The target is the protein component of ribonuclease P from Bacillota, part of the enzyme that trims the 5′ ends of precursor tRNAs.

Target sequence: MESIRKNDDFRLCYQQGRSCANRYLVLYVRKNGTDTSRIGISVSKKVGNSVVRHRIKRLVKESYRLHEKEFDSGSDYVVVGRRSADGASYQEIERALLALMKSTGSMNR

The binder is a nanobody, with this starting sequence: QVQLVESGGALVQPGGSLRLSCAASGRTDDILNVRWYRQAPGKEREWVAYIFFFLDLTLYEDSVKGRFTISRDDARNTVYLQMNSLKPEDTAVYYCAAYVVEGDTIRTYWGQGTQVTVSS

The predicted pose of the binder on its target:
Amino acid sequence: MESIRKNDDFRLCYQQGRSCANRYLVLYVRKNGTDTSRIGISVSKKVGNSVVRHRIKRLVKESYRLHEKEFDSGSDYVVVGRRSADGASYQEIERALLALMKSTGSMNR
Amino acid sequence: QVQLVESGGALVQPGGSLRLSCAASGRTDDILNVRWYRQAPGKEREWVAYIFFFLDLTLYEDSVKGRFTISRDDARNTVYLQMNSLKPEDTAVYYCAAYVVEGDTIRTYWGQGTQVTVSS
């Protein structure tokens, strides 16, 4: 699992990427010109304290890690946690991520 | 549903300043971001400045960096564009747009526009 590290790469994804949202998450997707996909995860302080935000990030990371071979290669994915993600189960986050990957045309097959 | 009303456009001399306002009403809790656009006569509408509501992030088009500042006042549900060091090239109708989550989609709502004219 590769991570987006530079703020400019997050900004490009927000500015240029395709986007969709559901109750739990927002997803931005941008082709990065390489063979390797990367993920960035952002959760605002408005969603909760550091414990809440860390948990949401961990659930999204785990969902991505377990499913990343099902996703297109060569894309930057930025996932934004929404307020309803506070207290969400792993299964709710997993389903939310997969639905957004499908809606943006980011699923292999 | 979200309604947007821009205000603050005026005639100003080169080097002057203006502050535009974009007042949002209706169901504003699900706004993801607000953008300012501008459209000069005979040109396509272009993006100017972007503010995220869920991130501490603002973005600017290169030609306005250092001169324009986008900000928000949550108490008034208003987004501002502070425009300094104005140039004749900044003359345009300025529009705000809100990107709002509704169900499984993101909808865009537009204001009516406000005219900014920079002239001697």

The target site spans strands (including S19 to A21, V26, Y28 and V80), helices (including R11, Y14, Q15 and K46) and loops (N22, S44 and R82). Numbering runs sequentially along each chain, without an antibody scheme. All structures and outcomes here are computed, and none is confirmed by experiment.

The first step, F54->E in CDR2, scores far above the starting design and becomes the current lead. F54 makes a backbone hydrogen bond to target S44, whereas E54 only grazes target V26, S44 and V80. Binder L59 also gains contact with target Q15. Negative charge may suit this basic site, though the contacts alone do not explain the gain.

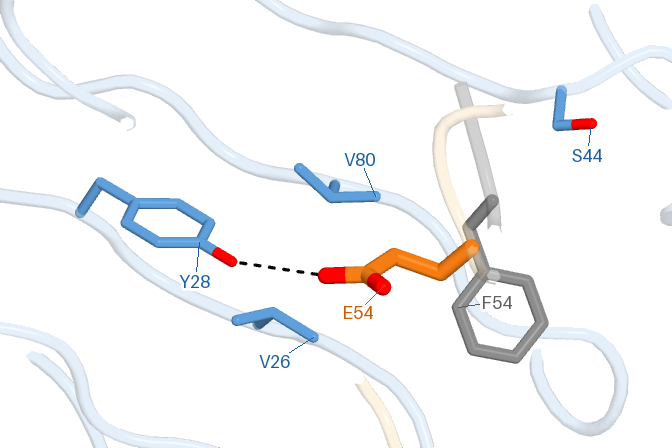
F54->E is shown with the old side chain gray, the new one orange, and target V26, Y28, S44 and V80 blue. Only one of the repeated predictions is pictured each time, with dashes for its possible hydrogen bonds; a bond that most other predictions lack is treated as absent in the text.

L32->F in CDR1 ranks far worse. Leucine rests against target V26, while phenylalanine cannot be placed reliably, perhaps because its ring is too bulky.

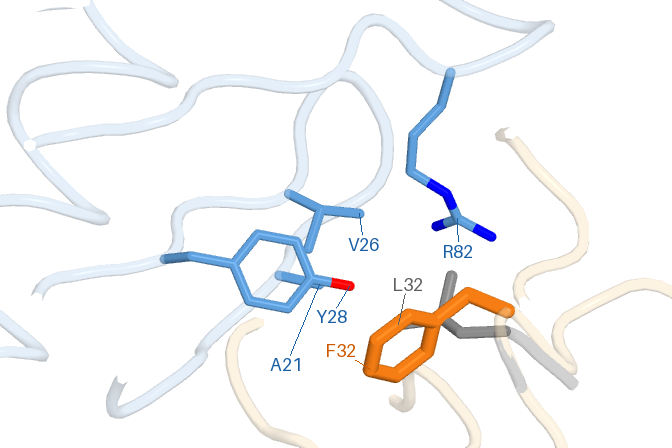
L32->F is shown with target A21, V26, Y28 and R82.

L59->Q in CDR2 is predicted to weaken binding greatly. Leucine lies against target R11 and Q15; glutamine keeps only R11, although binder E54 gains a backbone hydrogen bond to target S44. Leucine probably better suits the carbon stems of these polar neighbors.

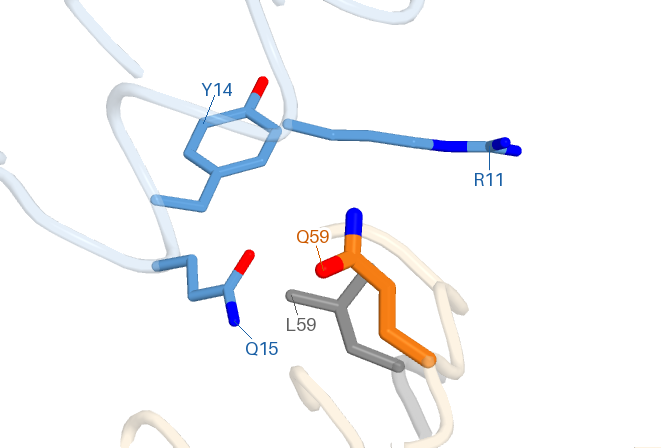
L59->Q appears beside target R11, Y14 and Q15.

The next step pairs L55->V with T58->P in CDR2 and scores far below the current lead. Either side chain at 55 meets target Y14 and V80, and neither at 58 has a steady target contact. Proline may strain the backbone or valine may fit less snugly, but the effects are not separated.

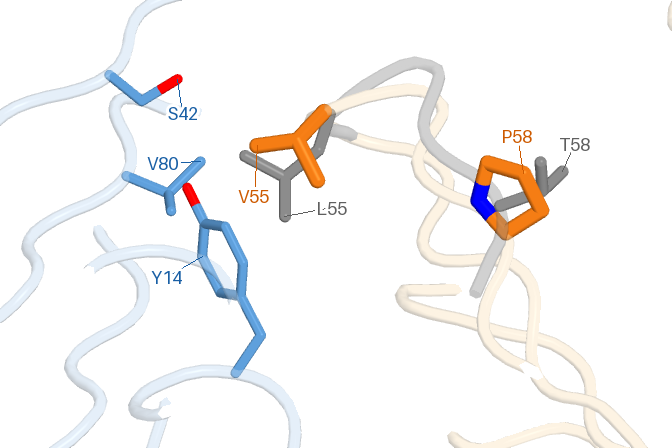
L55->V and T58->P appear with target Y14, S42 and V80.

Y50->H in CDR2 is predicted to be harmful. Tyrosine leans on target Q15, whereas histidine only brushes target Y14. The smaller, more polar ring may fill this space poorly.

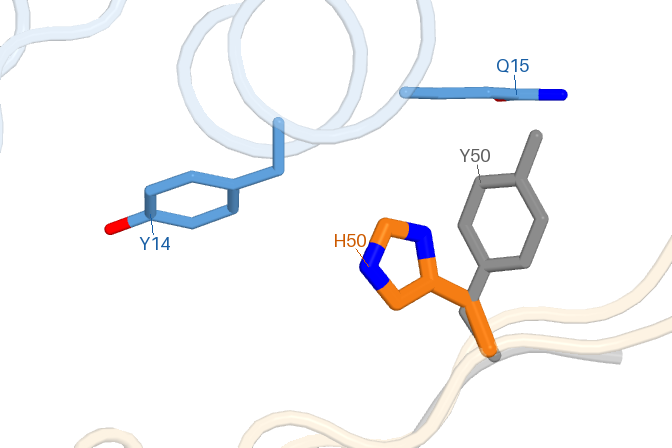
Y50->H is shown with target Y14 and Q15.

With E54->S, predicted affinity is much lower. Glutamate's light contacts with target V26, S44 and V80 give way to an uncertain placement for serine. Polarity alone seems insufficient, suggesting that reach or charge matters.

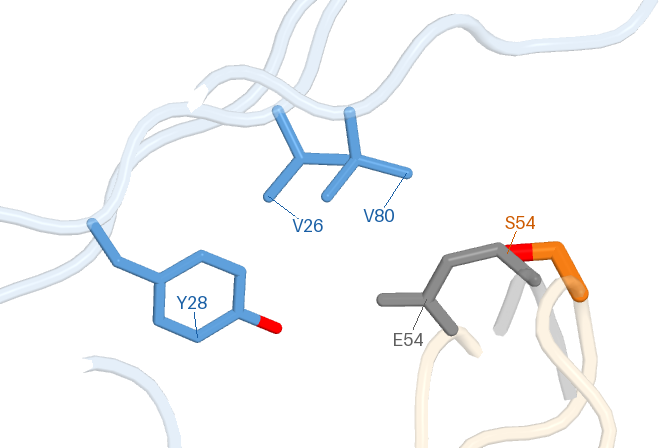
E54->S appears with target V26, Y28 and V80.

D56->W in CDR2 ranks far worse. Aspartate only skims target K46, while tryptophan presses against it. The added contact probably cannot repay the loss of a negative charge near lysine.

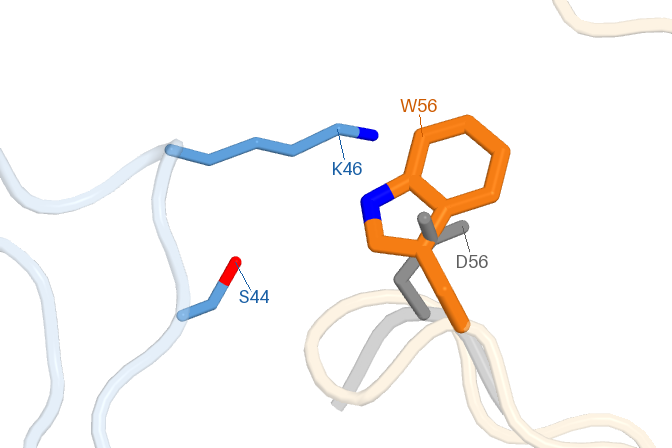
D56->W is shown beside target S44 and K46.

Together, L32->I and the CDR3 substitution I106->W score below the current lead, which still carries only F54->E. Position 32 keeps target V26, while 106 retains target C20 and A21 but loses S19. Contacts shift across CDR2, and binder D30 loses its salt bridge to target R82. Neither substitution can be blamed alone.

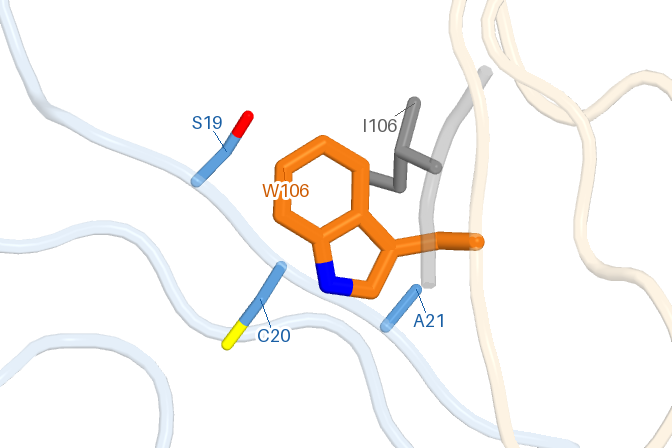
I106->W appears with target S19, C20 and A21.

Combining F52->D in CDR2 with D104->N in CDR3 is predicted to be helpful, and both join the current lead. Position 52 gives up packing against target Y14 and Y28 for a faint contact with Y28. Position 104 adds target S103 to its light contacts with C20, A21 and N22. Binder R35 now hydrogen-bonds to the backbone of target Y14 and Q15, and binder Y50 shifts from Q15 to Y14. These gains may outweigh losses such as binder D30's salt bridge, but the credit belongs to the pair.

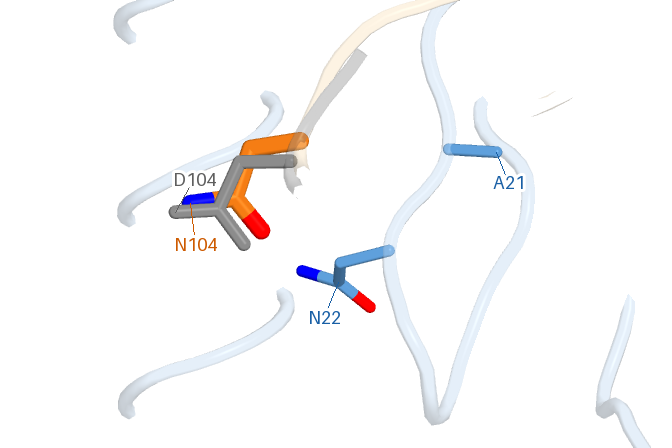
D104->N is shown with target A21 and N22.

T105->V in CDR3 is predicted to be harmless, ranking about level, and is not kept. Threonine's backbone hydrogen bond to the backbone of target A21 fades to a light touch with valine. The contacts do not explain why this has so little effect.

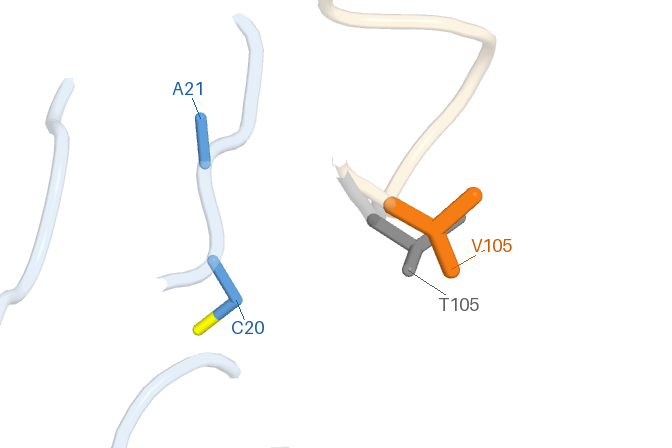
T105->V appears beside target C20 and A21.

L55->V with N104->D ranks worse. Valine keeps target Y14 but loses V80, aspartate loses target S103, and binder T105 loses its backbone bond to target A21. Shorter reach at 55 is a plausible cause, though the restored charge at 104 could also contribute.

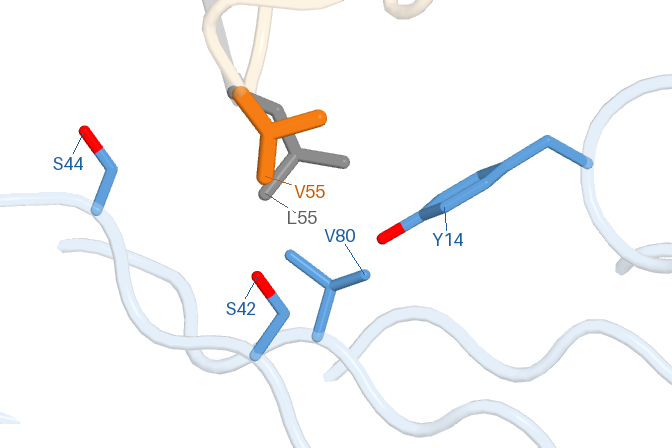
L55->V is shown with target Y14, S42, S44 and V80.

Predicted affinity is far lower when L32->Y accompanies L57->F in CDR2. Tyrosine keeps target V26 and adds a hydrogen bond to target S19, while position 57 stays against target Y14. Binder L55 gains contacts, but binder T105 again loses its backbone bond. The larger rings may displace neighboring loops.

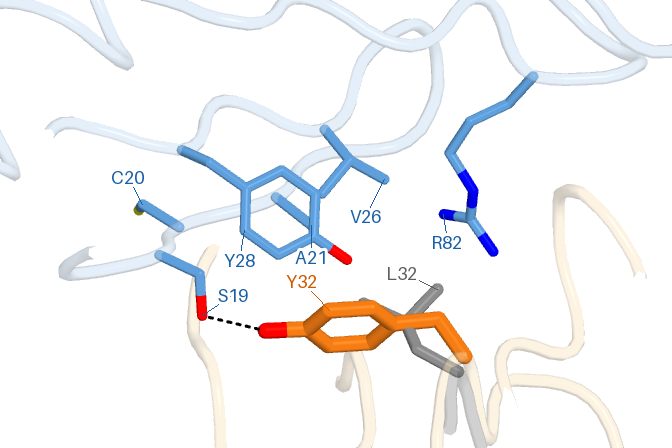
L32->Y appears with target S19, A21, V26, Y28 and R82.

L32->W with E54->Q is predicted to be very harmful. Tryptophan extends beyond target V26 to V80 and R82 and hydrogen-bonds to Y28. In the current lead, however, binder E54 forms a salt bridge with target R82, which neutral glutamine replaces with scattered light contacts. Lost charge, added bulk or both may be responsible.

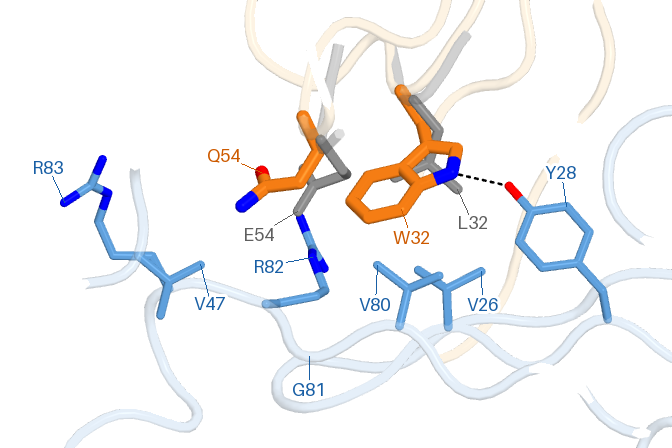
L32->W and E54->Q appear with target V26, Y28, V80 and R82.

Y50->G scores far below the current lead. Tyrosine sits against target Y14 and hydrogen-bonds to target Y28, while glycine hardly reaches Y14. Binder L55 and L57 also lose Y14, suggesting that a side chain at 50 supports the surrounding patch.

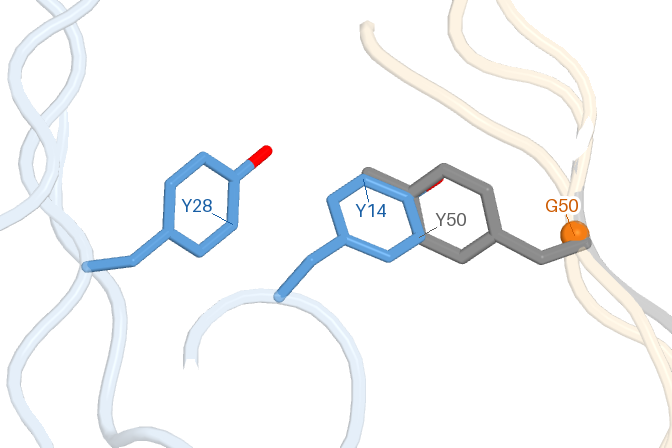
Y50->G is shown with target Y14 and Y28.

Y50->M is predicted to strengthen binding and is carried forward. Methionine gives up the bond to target Y28 and only brushes Y14. Elsewhere, binder E54 gains a backbone hydrogen bond to target S44, binder V101 and N104 engage target N22, and binder R72 is no longer close to the similarly charged target K46. A flexible side chain may let the wider interface settle.

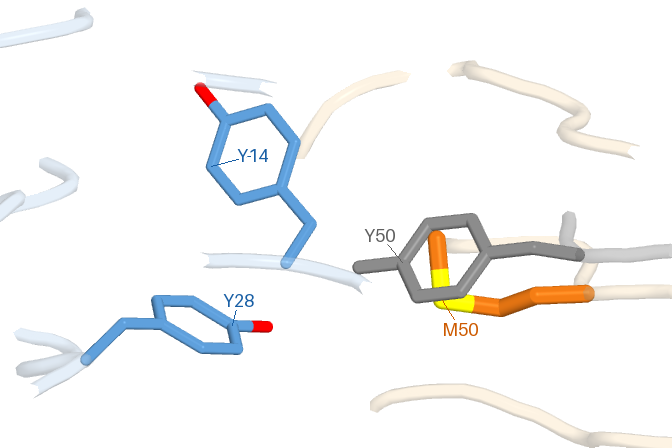
Y50->M is shown with target Y14 and Y28.

The CDR3 pair V101->A and I106->V ranks better and enters the current lead. Position 101 trades packing against target A21 and N22 for light contact with A21 and R82; position 106 keeps target S19 and C20 but releases A21. Binder N33 gains a hydrogen bond to target Y28, although the bond to target S44 goes and binder R72 again nears target K46. Less bulk may help the loop seat, but neither substitution is tested alone.

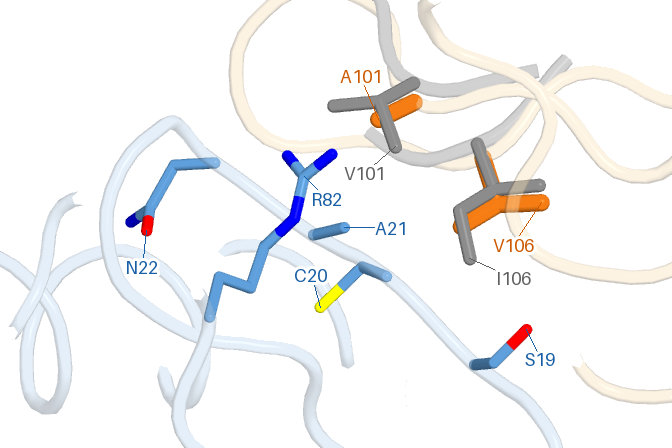
V101->A and I106->V appear with target S19, C20, A21, N22 and R82.

M50->I is predicted to weaken binding sharply. Isoleucine lies against target Y14 and Q15, where methionine only skims Y14. Binder N33 and D52 gain bonds to Y14, yet binder R35 loses its bond to that residue's backbone, E54 its packing against target R82, and N104 its bond to target N22. Branching near the backbone may force a local fit at the expense of the rest.

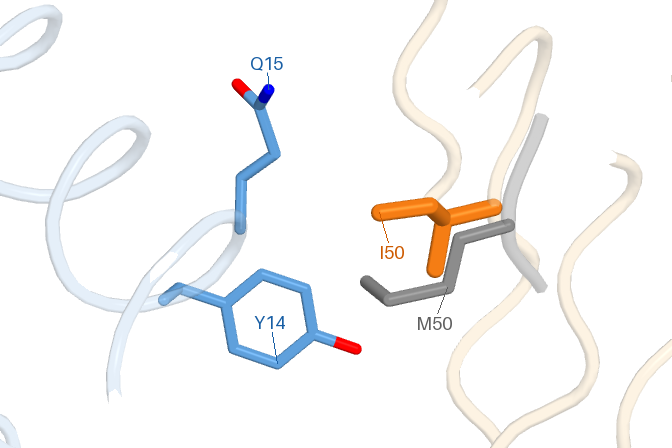
M50->I appears beside target Y14 and Q15.

The best design overall carries Y50->M, F52->D, F54->E, V101->A, D104->N and I106->V. It ranks far better than the start, and its interface is predicted with confidence.

Final sequence: QVQLVESGGALVQPGGSLRLSCAASGRTDDILNVRWYRQAPGKEREWVAMIDFELDLTLYEDSVKGRFTISRDDARNTVYLQMNSLKPEDTAVYYCAAYVAEGNTVRTYWGQGTQVTVSS

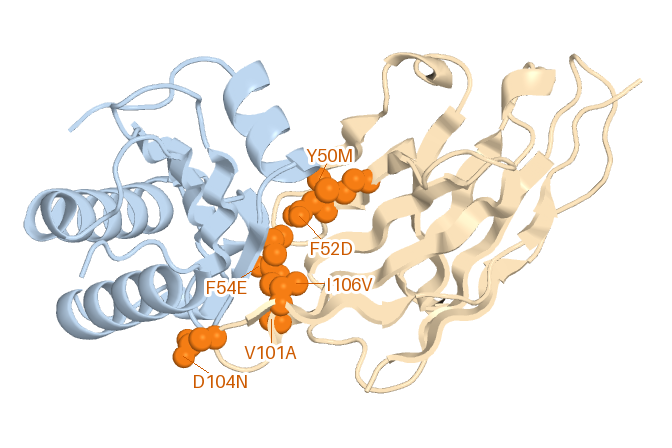
The whole final complex shows the target in pale blue, the binder in pale orange, and side chains that differ from the start as orange spheres.

Against this target, the predictions favor moderately sized nonpolar side chains: binder L32 on target V26, and binder L55, L57 and L59 around target Y14, with L55 also reaching V80 and L59 reaching R11. Binder W47 covers target Q15, and methionine ranks best of the residues tried at 50. Acidic side chains suit the basic positions, with binder E54 pairing with target R82 and binder D56 with target K46.

The favored design also hydrogen-bonds through binder N33 to target Y28, R35 to the backbone of target Y14 and Q15, N104 to target N22 and S103, and the T105 backbone to target A21. Binder D52 with N104, and the small A101 with V106, are supported only as pairs.

The predictions disfavor aromatic bulk at 32, loss of the acids at 54 and 56, glutamine at 59, and glycine, histidine or isoleucine at 50. Valine at 55, phenylalanine at 57, proline at 58 and tryptophan at 106 are suspect, though seen only in combinations. Extra contact at one position is a poor guide when the rest of the modelled interface shifts to accommodate it.